# Substitutions in a minibinder against Endonuclease V

The target is bacterial Endonuclease V: MVCLDVDYRQDHSCTGWVLFQDWMAAAADREGQVSLSGVAPYQPGAFYLRELPPLLHALESLPVVPTGIVIDGFCWLAPERPGLGVHLWEALGRRGWVIGVAKTPFQGHPGLPVVRGNTTKPLWVTACGVEAQWAAERVQSMHGPYRLPTLLKRVDQLARS

The starting minibinder was: MEVRELLKELARAIKEGKDDEEIYRKIDEVMEVLRREFNLSEEEVDHLKEVFKRLYKLLREVSDMGDEDMFLLLSRIIRYQLKRFKRERRQ

This is the structural model for those sequences.
């Protein structure tokens, strides 16, 4: 399984990746980062131009083919409206699964709330290739005493470094 | 590089909004070259065809994606799928 997170710079993107086998792991099995030249301007619905290329580049660079992928964001923006996670899952040929973990709500999103740590502000979980309830339970179980799981914080740090 | 040129033609056809039949023909042309070049099975070719058939419908709605960007994206998807096929064959 892999966590992915993308940091967009002025003229390139940097994608952190964290491989893990146990949902409760306190540390990555393997981890790293990879850069991709060029950053498309932000545009609503432009997942294939801006957001998908860095993720695919990182997946191509991995030492293994992951069974599942955890990303920052949404699989579904609404019940039948694909988000970044569904677009990624389609590009992967619907093999394996994608879980989206969003830190902020999106109006009309079908995400399940996951409350962790000493805060009432939930993480919002969506999924494709697996059931959303299963995905929410897995994210709930992830290591760490804070709102953001240890491995998701780690992948964010790798993307920003 | 016959695959590279066919992929550029497919990307242009998608961007130009060609009809489904023309897109399917371009997909079949690409898949036949990939089948020969990478010695793909019928199952592997059918999988790639299904991936591209789903994706082109989503891609035609991206109004500001140029031909070169779409070509690079399709190329990345192919490389990932080829890597996946190799790992599946070893299992």
């Amino acid at each position: 399984m892999v966590c992915l997170d993308v940091d967009y710079r002025q003229d390139h993107s940097c994608t952190g990746w964290v491989l893990f086998q146990d949902w409760m792991a306190a540390a990555a099995d393997r981890e790293g980062q990879v850069s991709l030249s060029g950053v498309a301007p932000y545009q609503p619905g432009a997942f294939y131009l801006r957001e998908l290329p860095p993720l695919l580049h990182a997946l191509e660079s991995l030492p293994v083919v992951p069974t599942g992928i955890v990303i920052d964001g949404f699989c579904w923006l609404a019940p039948e409206r694909p988000g970044l996670g569904v677009h990624l899952w389609e590009a992967l040929g619907r093999r394996g699964w994608v879980i989206g973990v969003a830190k902020t709500p999106f109006q009309g999103h079908p995400g399940l709330p996951v409350v962790r740590g000493n805060t009432t502000k939930p993480l919002w979980v969506t999924a494709c290739g697996v059931e959303a309830q299963w995905a929410a339970e897995r994210v709930q179980s992830m290591h760490g005493p804070y709102r953001l799981p240890t491995l998701l914080k780690r992948v964010d740090q790798l993307a920003r470094s | 590089m016959e695959v590279r040129e066919l992929l550029k033609e497919l990307a242009r056809a998608i961007k130009e909004g060609k009809d489904d039949e023309e897109i399917y023909r371009k997909i079949d042309e690409v898949m036949e070259v990939l089948r020969r070049e990478f010695n793909l099975s019928e199952e592997e070719v059918d999988h790639l065809k299904e991936v591209f058939k789903r994706l082109y419908k989503l891609l035609r709605e991206v109004s500001d994606m140029g031909d070169e960007d779409m070509f690079l994206l399709l190329s990345r998807i192919i490389r990932y799928q080829l890597k996946r096929f190799k790992r599946e064959r070893r299992q």

All structures and binding effects here are computed predictions, and none was measured.

## 1. D69->E

The binder's D69, in helix 4, only grazed target L49. I'd call D69->E neutral for predicted binding, and the parent sequence stayed. Glutamate reached target R50 to form a salt bridge, but binder M65 lost contact with target L49, perhaps cancelling the gain.

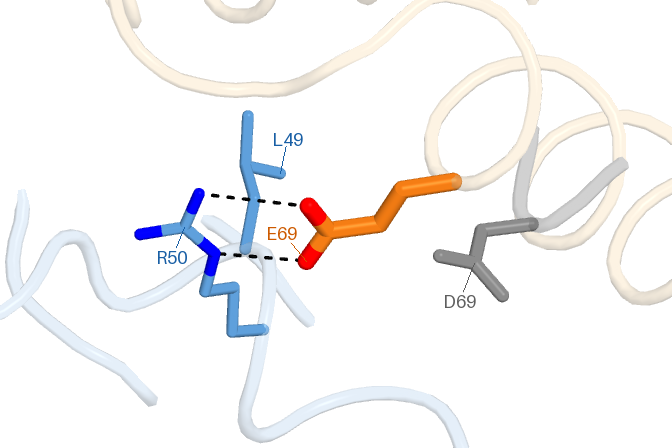
D69->E near target L49 and R50, with the old side chain gray, the new one orange and target residues blue. The close-ups each come from a single predicted structure, whose polar contacts are dashed; the text counts only contacts that most of the models share.

## 2. L55->R

In binder helix 3, L55 brushed target E90. Status of L55->R: predicted affinity fell far below the parent sequence's, and the variant was dropped. It could not be placed reliably on the target, so there were no contacts to explain the loss.

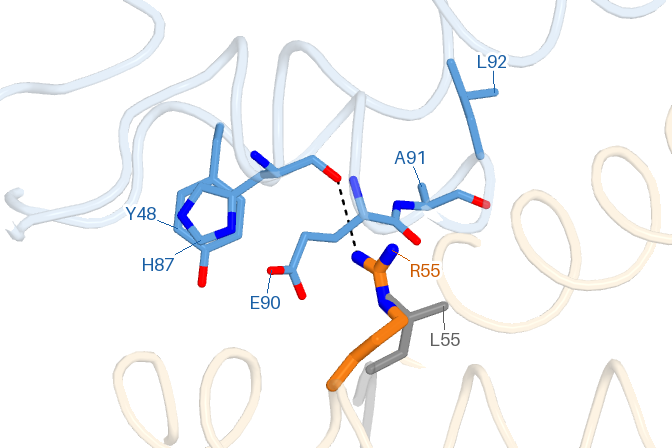
L55->R near target H87, E90 and A91.

## 3. I77->V

The binder's I77, in helix 4, rested against target L56 and A91. Modelled binding strength for I77->V seemed lower than for the parent sequence, so isoleucine stayed. Valine, one carbon smaller, scarcely reached either residue and probably left this hydrophobic patch underfilled.

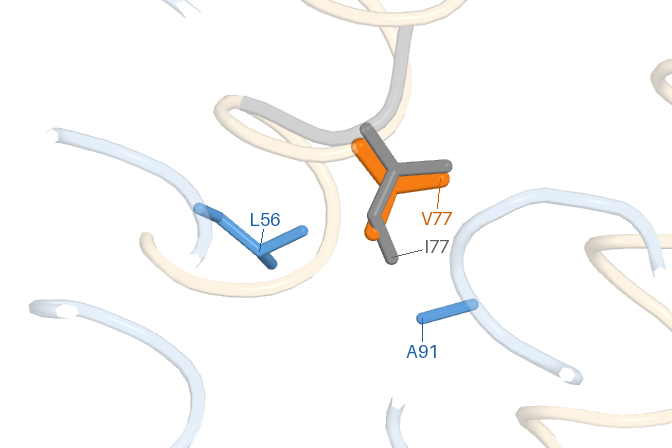
I77->V beside target L56 and A91.

## 4. V51->T/D64->E

Binder V51, in helix 3, skimmed target E90, A91 and G93, while loop residue D64 grazed target Q43. For this pair, predicted binding improved greatly, and the variant became the parent sequence. T51 settled against target G93, and E64 lightly touched target Q43 and P44. These modest changes hardly explain so large a gain, and neither substitution can be credited alone.

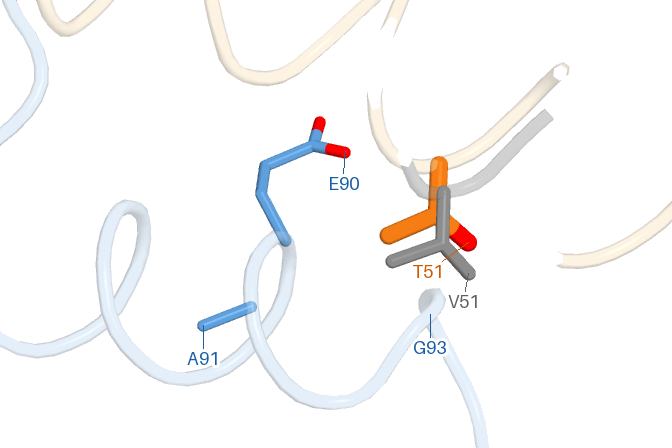
V51->T beside target E90, A91 and G93.

## 5. R87->K/E88->R

In binder helix 4, R87 hydrogen-bonded to the backbone of target E60 and L62 and leaned on V65. Its neighbor E88 formed a salt bridge with target R95. The variant seemed to bind less strongly than the parent sequence in the prediction, and was discarded. K87 lost the backbone bonds, while R88 put a positive charge beside target R95. Either could have hurt.

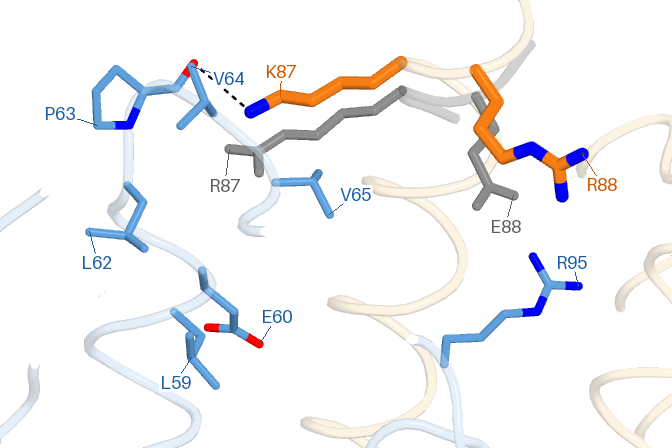
R87->K/E88->R near target E60, L62, V65 and R95.

## 6. R54->N

The binder's R54, in helix 3, lay against target E90 and R94, forming a salt bridge with E90 despite R94's like charge. I'd call R54->N a loser for predicted binding, so arginine stayed. The short, neutral asparagine made only faint contact with either residue, suggesting that reach and positive charge are useful here.

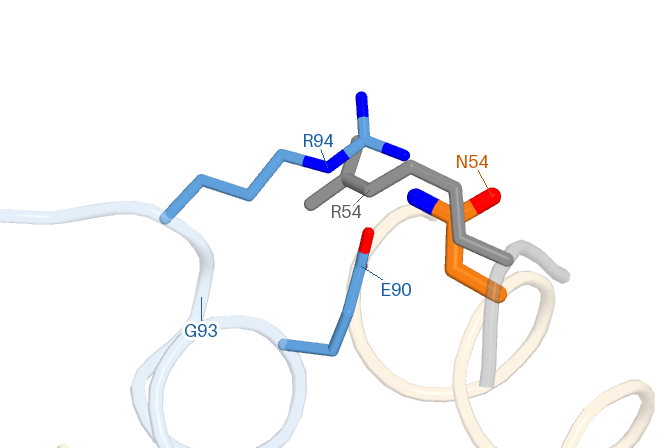
R54->N beside target E90 and R94.

## 7. R54->A/Q81->K

Binder R54 paired with target E90, and Q81, in helix 4, hydrogen-bonded to the backbone of target A91 and L92. Status of R54->A/Q81->K: computed affinity dropped sharply, and the parent sequence was kept. No dependable bound structure emerged. Alanine cannot form arginine's salt bridge, and lysine may be a poor stand-in for glutamine, but their effects cannot be separated.

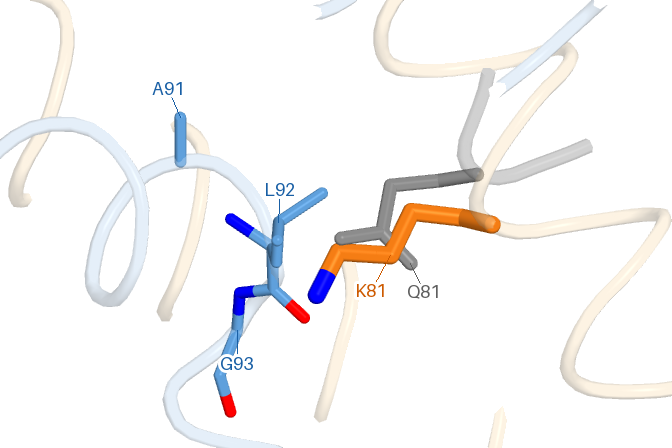
Q81->K near target A91, L92 and G93.

## 8. E64->R

The binder's loop residue E64 lightly touched target Q43 and P44. Predicted binding strength for E64->R seemed far lower than for the parent sequence, so glutamate remained. Arginine made firmer contact with target Q43, but binder R54 and L58 lost their packing against target E90, and L58 also left target P82. The charge reversal may have shifted how helix 3 sat.

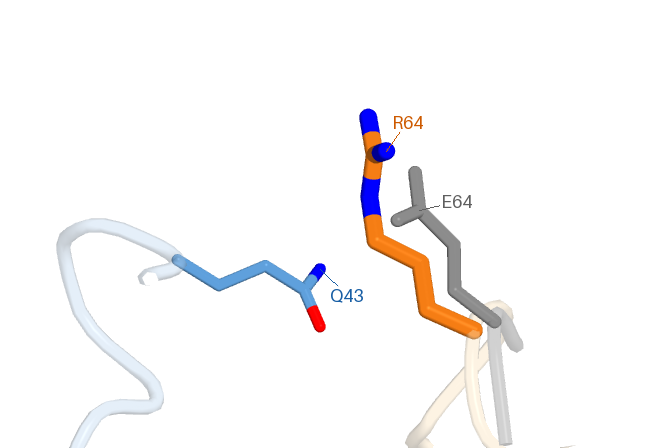
E64->R beside target Q43, with the old binder laid onto the new pose.

## 9. L72->Y

In binder helix 4, L72 had no consistent partner on the target. With L72->Y, modelled binding improved, and this variant became the parent sequence. Tyrosine reached target P53, probably benefiting from the way aromatic rings nestle against proline. Binder R76 also gained a salt bridge with target E60, while Y80 took over its contact with target L56.

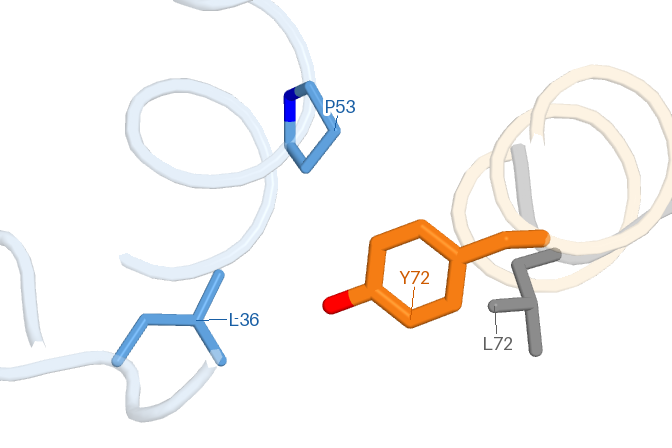
L72->Y near target L36 and P53.

## 10. Y72->W

The binder's new Y72 sat against target P53. The Y72->W variant was predicted to bind less strongly than the parent sequence, so tyrosine stayed. Tryptophan touched both P53 and L36 on the target, but binder Q81 lost its hydrogen bond to the backbone of target L92. The larger ring may have nudged helix 4 out of position.

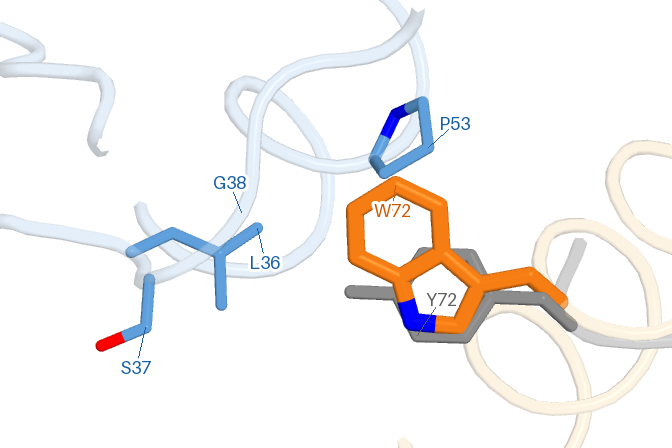
Y72->W near target L36, S37, G38 and P53.

## 11. R60->K/R87->A

Binder R60, in helix 3, made no lasting contact with the target. R87 now hydrogen-bonded to the backbone of target L62 and V64 and rested on V65. I'd call this pair a loser for computed binding, and it was set aside. K60 found no partner either, while A87 kept only the V65 contact. The lost hydrogen bonds are a plausible cause, though position 87 was not changed alone.

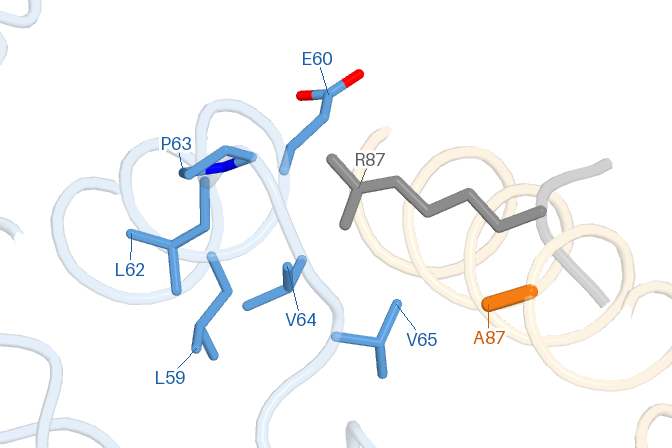
R87->A near target L62, V64 and V65.

## 12. K83->F

The binder's K83, in helix 4, lay against target E60. Status of K83->F: predicted affinity improved, making this the new parent sequence. Phenylalanine kept that contact, perhaps covering the glutamate's carbon chain better. Binder H47 and Q81 gained hydrogen bonds to target R95, but other polar contacts disappeared, including binder R76's salt bridge to target E60, so the reason is uncertain.

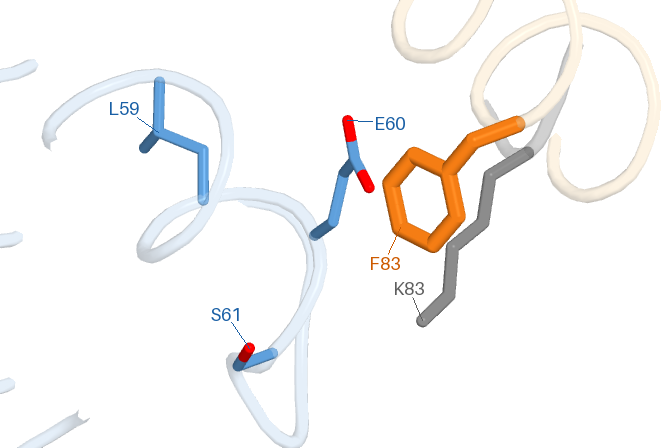
K83->F beside target L59, E60 and S61.

## 13. E42->D/F52->L

Neither E42 nor F52, both in binder helix 3, regularly touched the target. Modelled binding strength for the variant seemed level with the parent sequence, which was retained. Both replacements also stayed clear of the interface, probably explaining the tolerance.

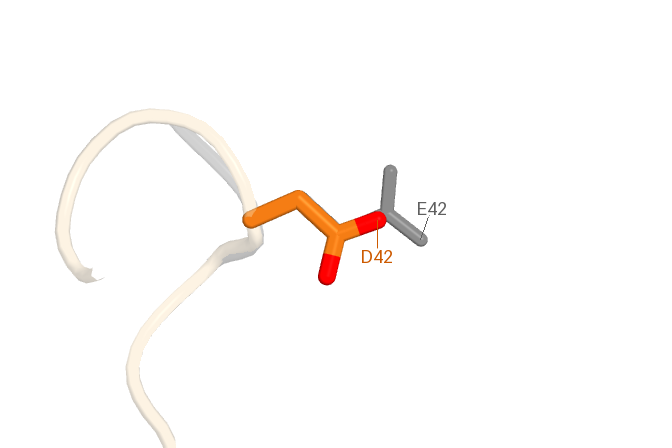
E42->D, with no target residue close enough to draw.

## 14. D69->E

In the updated parent sequence, binder D69 just brushed target A40. With D69->E, predicted binding held, and aspartate was kept. Glutamate again formed a salt bridge with target R50, possibly gaining little because water competes for charges at an interface's edge.

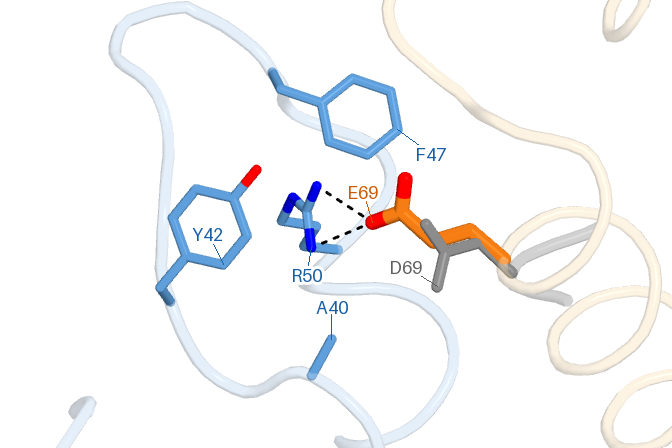
D69->E near target A40, Y42, F47 and R50.

## 15. D69->Q

Binder D69 still had only its glancing contact with target A40. The D69->Q variant was expected to bind about as strongly as the parent sequence and was not adopted. Glutamine hydrogen-bonded to target Q43 and lay against it, while binder R76 lost contact with target L36. Charge appeared to matter little at position 69.

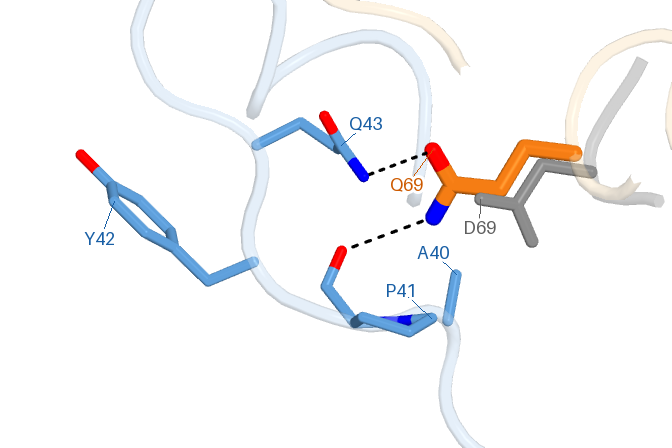
D69->Q near target A40, P41, Y42 and Q43.

## What this target wants

The best design carried V51->T/D64->E/L72->Y/K83->F and was predicted to bind far better than the start: MEVRELLKELARAIKEGKDDEEIYRKIDEVMEVLRREFNLSEEEVDHLKETFKRLYKLLREVSEMGDEDMFYLLSRIIRYQLFRFKRERRQ

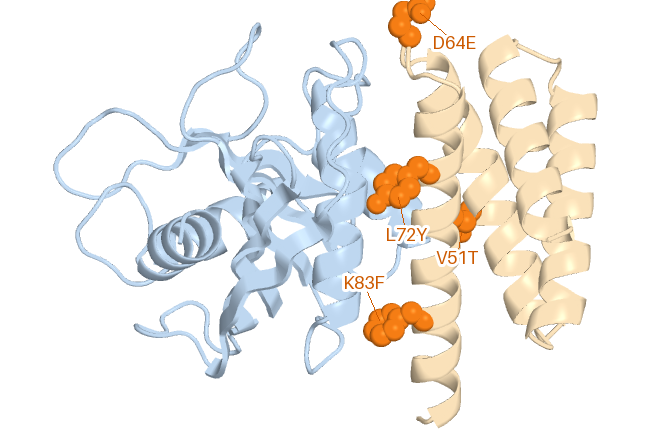
The final complex, with the target pale blue, the binder pale orange and side chains that differ from the start as orange spheres.

The predictions favor a hydrophobic face on binder helix 4, with L73, I77 and Y80 covering target L52, P53, L56, L59, A91 and L92. Position 77 prefers isoleucine to valine, 72 suits tyrosine against target P53, and 83 favors phenylalanine beside target E60. On helix 3, binder L55 and L58 rest against target E90.

Around this face, the predictions favor a long, positive side chain at binder position 54 for target E90, and the T51/E64 combination. Binder R79 pairs with target E60, and H47, Q81 and E88 with target R95. Q81, R87 and E88 look worth keeping, though each was changed only alongside another residue.

The modelled results argue most strongly against arginine at binder positions 55 or 64 and against R54->A/Q81->K. They also disfavor tryptophan at 72 and asparagine at 54, while new polar contacts from position 69 brought no predicted advantage.